User: This site mixes greasy methionine, leucine and aromatic side chains with exposed backbone, amides and glutamates. How does a binder cover the greasy parts without stranding the polar ones? The target is a bacterial NAD(P)-binding domain-containing protein, and the binder is a 70-residue helical minibinder.

Target: MTILITGAGGTVSRAVLRSLEGTADVRVLVRDPAKAPSGVEVAVGDLDEPATLGEAFRGVKTLWVLTPMGPHAPHRSMNALWAAKQAGVSHVVRMSAIGAAHDAPTRNGRLHALSDVELAASGLDWTILRPAFFMQNLFGSVNGDILYGALGEGRIGMIDVRDIGAAAAEILRAPERHKGATYTLTGPASISLASVAEDLSRVHGRPIGYERVPVEAAVRSMREAGLPAWDAQVTGEYLVAYAKGWGDYTTPDFETVTGRPATPFIDFARDHQALLGGVRTP

Starting binder: DEELKELIENLKELLEALHEDGSNDDMIIFAAMIYIYIFKKRARRRRDGDDDDDDEFKELLEIIREFIRR

Predicted structure:
Amino acid sequence: MTILITGAGGTVSRAVLRSLEGTADVRVLVRDPAKAPSGVEVAVGDLDEPATLGEAFRGVKTLWVLTPMGPHAPHRSMNALWAAKQAGVSHVVRMSAIGAAHDAPTRNGRLHALSDVELAASGLDWTILRPAFFMQNLFGSVNGDILYGALGEGRIGMIDVRDIGAAAAEILRAPERHKGATYTLTGPASISLASVAEDLSRVHGRPIGYERVPVEAAVRSMREAGLPAWDAQVTGEYLVAYAKGWGDYTTPDFETVTGRPATPFIDFARDHQALLGGVRTP
Amino acid sequence: DEELKELIENLKELLEALHEDGSNDDMIIFAAMIYIYIFKKRARRRRDGDDDDDDEFKELLEIIREFIRR
């Protein structure tokens, strides 16, 4: 039973690969074989070019579909589903986003709604994952003794990407019990950046404060750092929504899938101290 | 000016750590967003509209662009 992983260069798909390591027959889809991960079967193909997908999808039983955020993501998702049907894939697990809906506050959520509906109507067996804000998005947000962020007072059920990978791997190994399920994957608590700063203070053994960054300044900064206008605007849409409490909830879905609690932020922070403002003391 | 140079050095260290961790371009851009914000805030406190900060800002952007395109 071969599992095909798309988006293998991305942080989430790497976490899926790590969680599947040594437990499943895995193939990765890459555009450039020179950039393929080592130690796993590689297939060359491009989701933008459906004619390249036939050989890559041969013999695949279960498919992990992840498409990077962008206006062309529905095109790639459509081609992946078409190739899956041609190859006789039996089950598709799709990486969506929290709150995906036709009236979602973000363009990304609306684009995922299109692809989620397409999958559900495709005749393929399916599972959809809608993860919340990634804890890994906070890497680099501490400078000196201050955590910076553009989330105001918003609380978020933010999730560790390692937990997304673990949940996806559980489903990919045994998809039949997850047929027709949509899971919203959150961490174990809905927390604010003020609470994050408190956790960081405990982990680092020094006071870490929280400075609120205006959304407009964050968006401008992303553009100056090189983020395309579309991506910066969508990120701004998320920041506005989260600051208003849009992500202020948790679900039991990670624990339902995996049988264990999701990783608390303080444990995540302990594991990643160097990227979250950890400094050596003299 | 010493504060801004230290900020630039800290960014280099962070970007190298993110690159070694296997972080993708999005995570590097988010980190860079914070550093650009801090730079502009500190530059405003020192002098309004001073051209001296333009060279340091260009250096900051050059570092970020180099890491994004790796």
């Amino acid at each position: 039973m071969t599992i095909l992983i798309t988006g293998a260069g991305g942080t989430v798909s790497r976490a899926v690969l790590r969680s599947l390591e040594g437990t499943a027959d895995v193939r990765v889809l890459v555009r450039d074989p020179a950039k393929a991960p080592s130690g796993v079967e590689v297939a060359v193909g491009d989701l933008d070019e459906p004619a390249t997908l036939g050989e890559a999808f041969r013999g695949v039983k279960t498919l992990w579909v992840l498409t990077p955020m962008g206006p062309h993501a529905p095109h790639r998702s459509m081609n992946a589903l078409w190739a899956a049907k041609q190859a006789g894939v039996s089950h598709v697990v799709r990486m969506s986003a929290i709150g995906a809906a036709h009236d979602a506050p973000t363009r990304n959520g609306r684009l995922h709604a299109l692809s989620d509906v397409e999958l559900a109507a495709s005749g393929l067996d399916w599972t959809i994952l809608r993860p919340a804000f990634f804890m890994q998005n906070l890497f680099g947000s501490v400078n000196g003794d201050i955590l910076y962020g553009a989330l105001g007072e918003g609380r978020i059920g933010m999730i560790d990407v390692r937990d997304i990978g673990a949940a996806a791997a559980e489903i990919l190994r045994a998809p039949e019990r997850h047929k027709g399920a949509t899971y919203t994957l959150t961490g174990p608590a809905s927390i604010s950046l003020a609470s994050v700063a408190e956790d960081l203070s405990r982990v680092h053994g020094r006071p870490i404060g929280y400075e609120r960054v205006p959304v407009e300044a964050a968006v401008r900064s992303m553009r100056e750092a090189g983020l395309p206008a579309w991506d910066a605007q969508v990120t701004g849409e998320y920041l506005v929504a989260y600051a208003k409490g849009w992500g202020d909830y948790t679900t039991p879905d990670f624990e339902t899938v995996t049988g264990r609690p999701a990783t608390p932020f303080i444990d995540f922070a302990r594991d990643h101290q160097a990227l979250l403002g950890g400094v050596r003391t003299p | 000016d010493e504060e801004l140079k230290e900020l630039i050095e800290n960014l280099k260290e962070l970007l190298e750590a993110l690159h070694e961790d296997g972080s993708n371009d999005d995570m590097i851009i988010f980190a860079a967003m914070i550093y650009i914000y801090i730079f502009k805030k500190r530059a405003r406190r020192r002098r309004d509209g001073d051209d001296d900060d333009d060279d340091e800002f260009k250096e900051l952007l050059e570092i970020i662009r180099e890491f994004i395109r790796r």

Model: The starting model lays the binder's second helix across the site, flanked by the first and third. Every structure and binding effect here is computed, not measured.

User: Do the binder mutations D26F, I29F and K41Y do anything to binding at all?

Model: Yes, they weaken predicted binding, so the start remains the running best. On the second helix, Phe26 gains contact with target Met69 and Leu227, while Phe29 trades target Met222 for Gly226. Target Glu211 loses both its salt bridge to binder Lys41 and its hydrogen bond to binder Tyr37, which may outweigh the new packing.

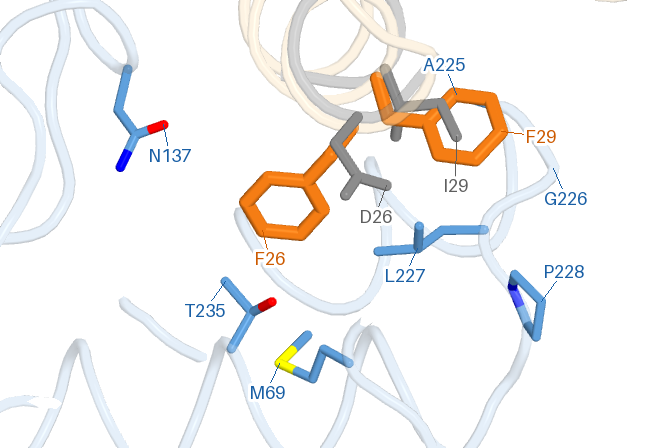
I29F and D26F near target Met69, Gly226 and Leu227, with old side chains gray, new ones orange and target residues blue. Here and below, any dashes link polar atoms that lie close in one sampled model; some don't hold up in repeat predictions, and the text doesn't count them.

User: Would L7H, G22E and N24D make the binder better?

Model: Probably not; it looks far worse, with no reliable predicted placement. Binder Gly22, in the loop after the first helix, normally hydrogen-bonds to target Arg14 through its backbone. Glycine allows turns that other residues resist, so replacing it may distort the loop.

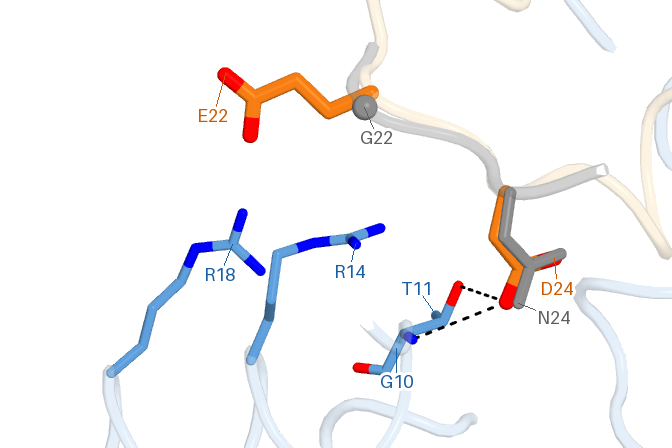
G22E and N24D near target Thr11 and Arg14.

User: Does the F30L, M33S, I36V design retain less affinity than the running best?

Model: No, it is predicted to hold more, and becomes the running best. All three second-helix side chains shrink. Leu30 keeps target Met222 but releases Asn137 and Thr235, Ser33 keeps target Ser221 and Met222 but releases Ala218, and Val36 keeps its neighbours. Less bulk may let the helix settle better, though no single mutation can be credited.

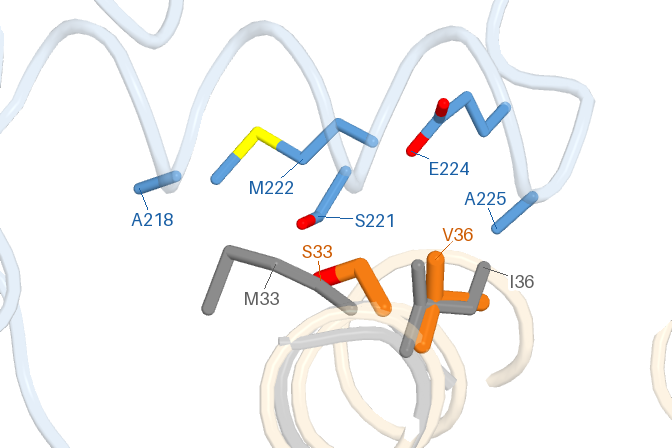
I36V and M33S beside target Ser221, Met222, Glu224 and Ala225.

User: Would D21Q, M27L and E62A likely compromise the binder's hold?

Model: Unlikely; the predicted hold stays about the same, and they are not kept. Leu27 covers target Thr11 and Gln136 as methionine does, Gln21 only grazes target Leu275 where aspartate rests against it, and binder position 62 has no steady partner either way.

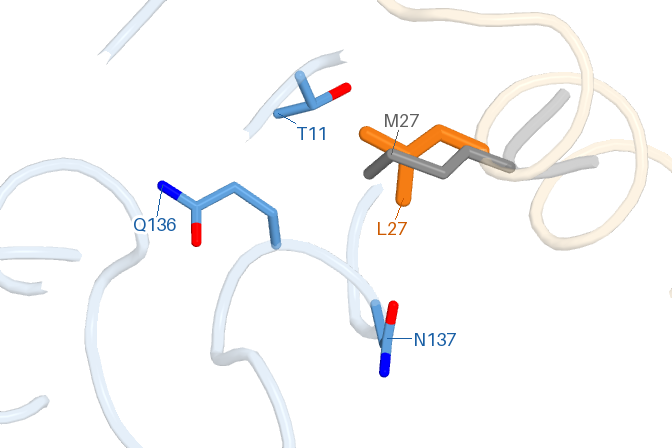
M27L beside target Thr11, Gln136 and Asn137.

User: Rate G22Q, Y35F and Y37K: helps, hurts, or neutral?

Model: Hurts badly in the prediction, which finds no dependable binding arrangement. The loop glycine goes again, as does binder Tyr37, which lies against target Tyr148, Val213 and Ala217 and hydrogen-bonds to Glu211. Either loss could matter, while binder Tyr35 has only glancing contacts to lose.

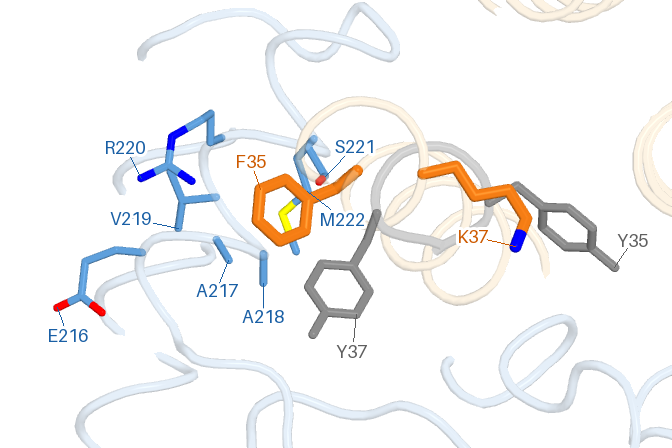
Y37K and Y35F laid onto the earlier design's pose, near target Ala217, Arg220 and Ser221.

User: Should I expect A17G, K40Q and K41P to boost binding?

Model: No, expect a steep decline. Gln40 reduces a salt bridge with target Glu224 to a hydrogen bond, and Pro41 abandons the bridge to target Glu211. The binder shifts, bringing its Arg44 near the like-charged target Arg220. Proline and glycine may also destabilize their helices.

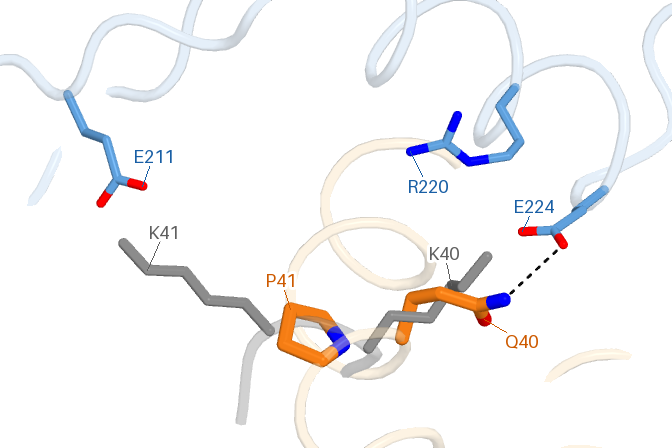
K40Q and K41P near target Glu211, Arg220 and Glu224.

User: Do L7Q, L14N and I38Q do anything to binding?

Model: Yes, they weaken it in the model, despite new hydrogen bonds: Gln7 to target Asn143, Asn14 to the target's Gly140 backbone, and Gln38 to target Asn143 and Tyr148. Polar groups must shed water to pair up, so these bonds may not repay the lost hydrophobic packing of binder Leu14 and Ile38.

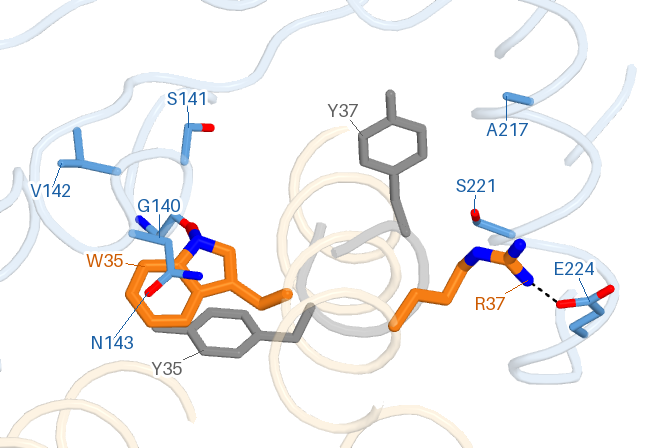
Y37R and Y35W near target Asn143, Ala217 and Ser221, from the separate N10E, Y35W, Y37R design.



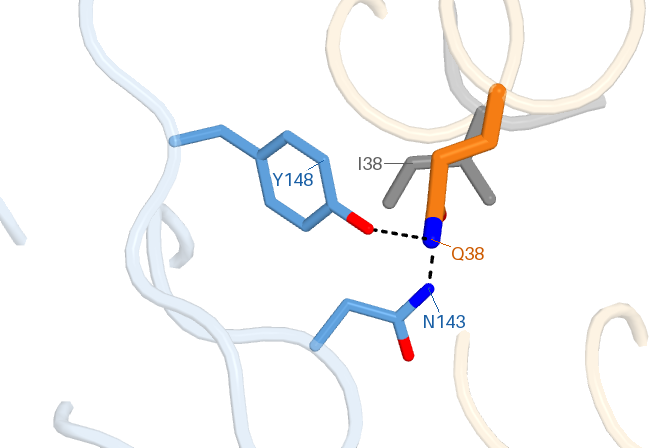
I38Q beside target Asn143 and Tyr148.

User: Would N10E, Y35W and Y37R, which come just before that design on the same running best, make the binder better?

Model: Probably not; it looks far worse, and the prediction cannot place it reliably. Binder Asn10 and Tyr35 only brush target Asn143 and its surroundings, but Arg37 removes the ring lying against target Tyr148, Val213 and Ala217. That loss is a plausible cause, as is crowding by tryptophan.

User: Does the E6K, A17L, D26Y design retain less affinity than the running best?

Model: No, it is computed to hold more, and all three carry forward. On the first helix, Leu17 reaches target Ala274 and Leu275, where alanine scarcely makes contact. Tyr26 removes a negative charge near target Asp231, lies against Met69 and Leu227, and hydrogen-bonds to Thr235. A ring tipped with a hydroxyl seems suited to that mixed patch. Binder position 6 remains without a steady partner.

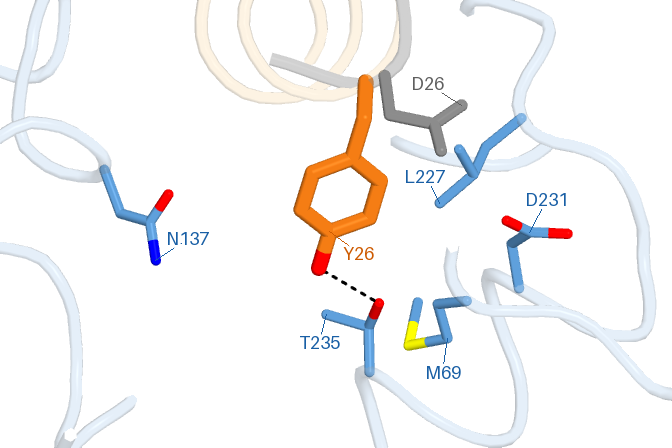
D26Y among target Met69, Leu227, Asp231 and Thr235.

User: Would S33A, K40E and L61A likely compromise the hold?

Model: Yes, the modelled hold loosens. Glu40 turns a salt bridge with target Glu224 into a meeting of like charges, the likeliest cause. Ala33 keeps serine's contacts, and Ala61, on the third helix, gives up only a faint touch on that same glutamate.

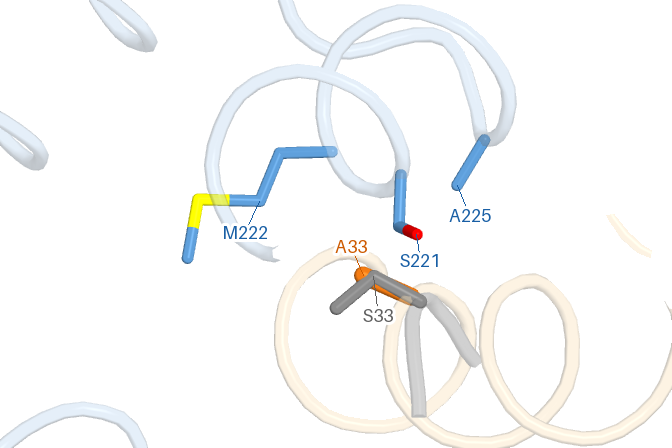
S33A beside target Ser221, Met222 and Ala225.

User: How would you rate L14Y, E20P and Y35F?

Model: They hurt predicted binding. Leu14 contacts only target Gly140, whereas Tyr14 adds Phe139, Leu275 and hydrogen bonds to the target backbone. However, binder Leu17 loses target Ala274, and binder Leu18 and Asp21 lose target Leu275. The larger ring or the proline may disturb the first helix. Phe35 stays as peripheral as tyrosine.

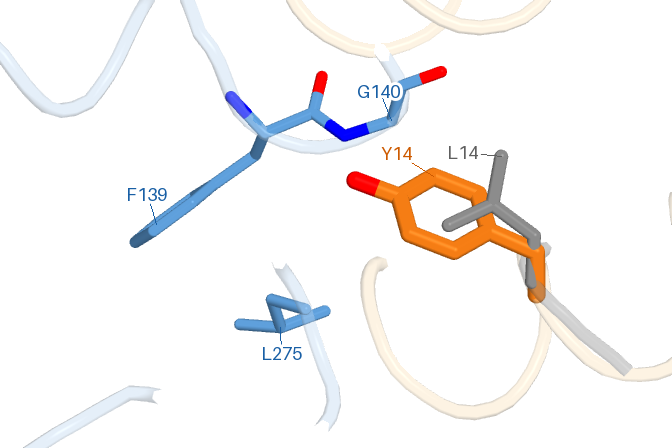
L14Y beside target Phe139, Gly140 and Leu275.

User: Should I expect N24D, I29Y and I34T to boost binding?

Model: Yes, a boost is predicted, making this the running best. Asp24 forms a backbone hydrogen bond with target Thr11, which asparagine only skims. Tyr29 keeps isoleucine's contacts with target Ala225, Gly226 and Leu227, perhaps covering them more broadly. Thr34 keeps target Tyr148 and adds Ser141, a plausible neighbour for a small polar residue. Binder Leu30 also regains target Asn137.

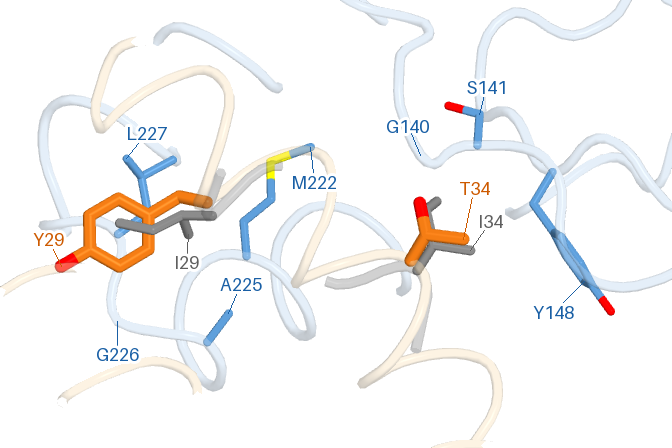
I29Y and I34T near target Ser141, Tyr148, Ala225, Gly226 and Leu227.

User: Do L18F, L30F and I38T change binding at all?

Model: Yes, they weaken it greatly in the model. Phe18 keeps target Phe139 but loses Leu275, Thr38 largely withdraws from target Asn143 and Tyr148, and binder Tyr37 loses its bond to target Glu211. Phe30 regains target Thr235, but that apparently fails to compensate, and its bulk may itself be a cost.

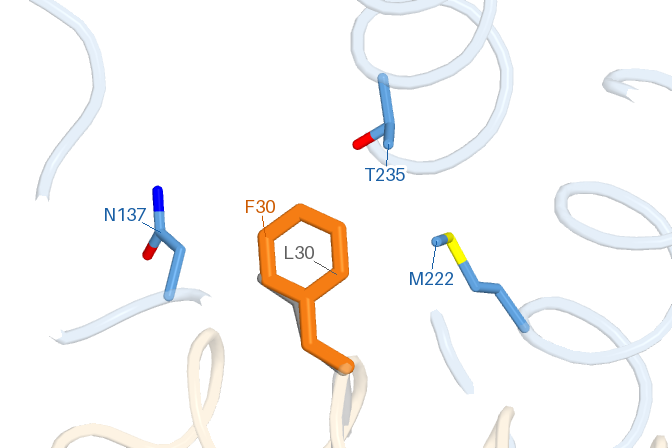
L30F beside target Asn137, Met222 and Thr235.

User: Would L7H, M27L and I38V make the binder better?

Model: Probably not; predicted binding looks unchanged, so the running best stays. His7 remains marginal, Leu27 adds target Asn137, and Val38 preserves contact with target Asn143 and Tyr148. Binder Tyr37 loses its hydrogen bond while binder Asp24 gains one to the target's Thr11 backbone, so small effects may cancel.

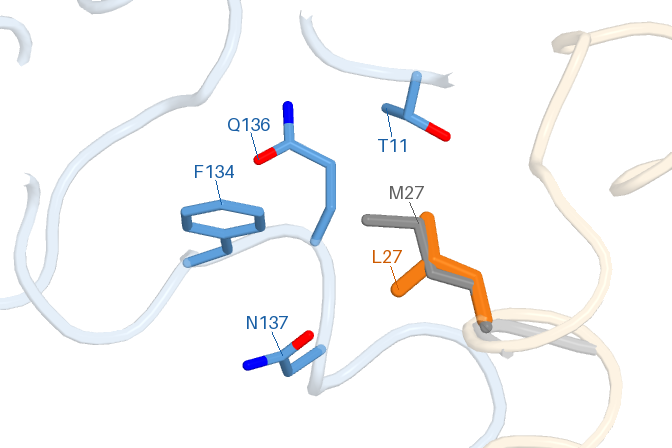
M27L near target Thr11, Phe134, Gln136 and Asn137.

User: Does the D24S, I38A, I64L design retain less affinity than the running best?

Model: Yes, it is predicted to retain less. Ser24 keeps the backbone bond to target Thr11, and Leu64 still meets target Ala225. Ala38 hardly reaches target Asn143 and Tyr148, which suggests that lost packing outweighs a new hydrogen bond from binder Arg42 to that asparagine.

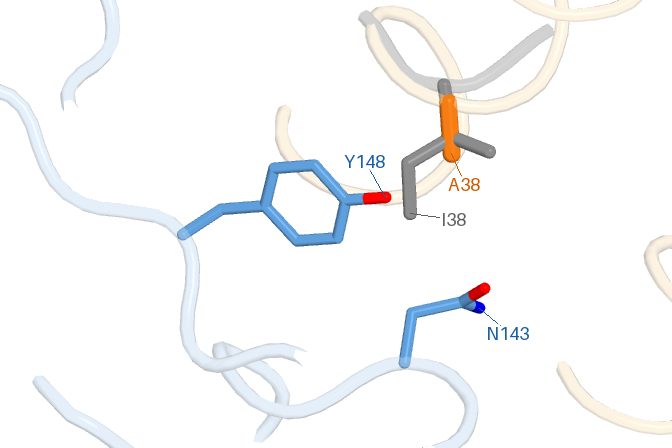
I38A beside target Asn143 and Tyr148.

User: Which design is best overall?

Model: The one carrying E6K, A17L, N24D, D26Y, I29Y, F30L, M33S, I34T and I36V. It is predicted to bind far better than the start, with a confidently modelled interface.

Final binder: DEELKKLIENLKELLELLHEDGSDDYMIYLAASTYVYIFKKRARRRRDGDDDDDDEFKELLEIIREFIRR

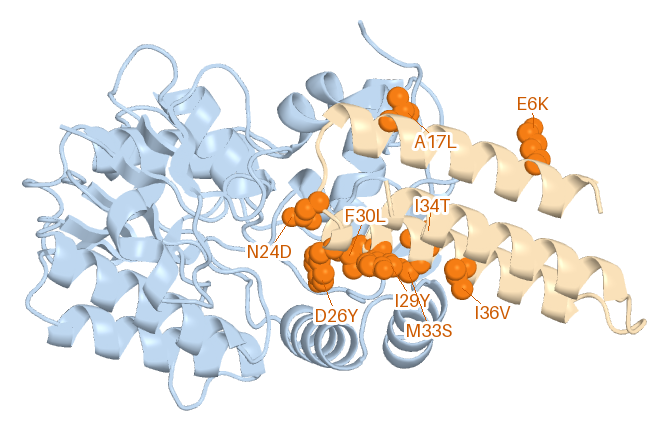
The whole final complex, with the target pale blue, the binder pale orange and side chains that differ from the start as orange spheres.

User: What does this target want from a binder?

Model: Since the mutations come in groups, individual preferences are inferences. On the binder's second helix, which carries most of the interface, the predictions favor tyrosines at 26 and 29 around target Leu227, compact residues at 30, 33 and 36 against the target helix bearing Met222, and threonine at 34. They favor keeping binder Tyr37 and a branched hydrophobe, isoleucine or valine, at 38 against target Tyr148. Binder Lys40 and Lys41 supply positive partners for target Glu224 and Glu211.

On the first helix, they favor leucines at 14, 17 and 18 across target Phe139, Gly140 and Leu275, followed by glycine at 22 in the binder's loop. They disfavor prolines in these helices, negative charge at 40, lysine or arginine at 37, and polar or tiny residues at 38. Extra hydrogen bonds bought by giving up hydrophobic packing look like a poor trade.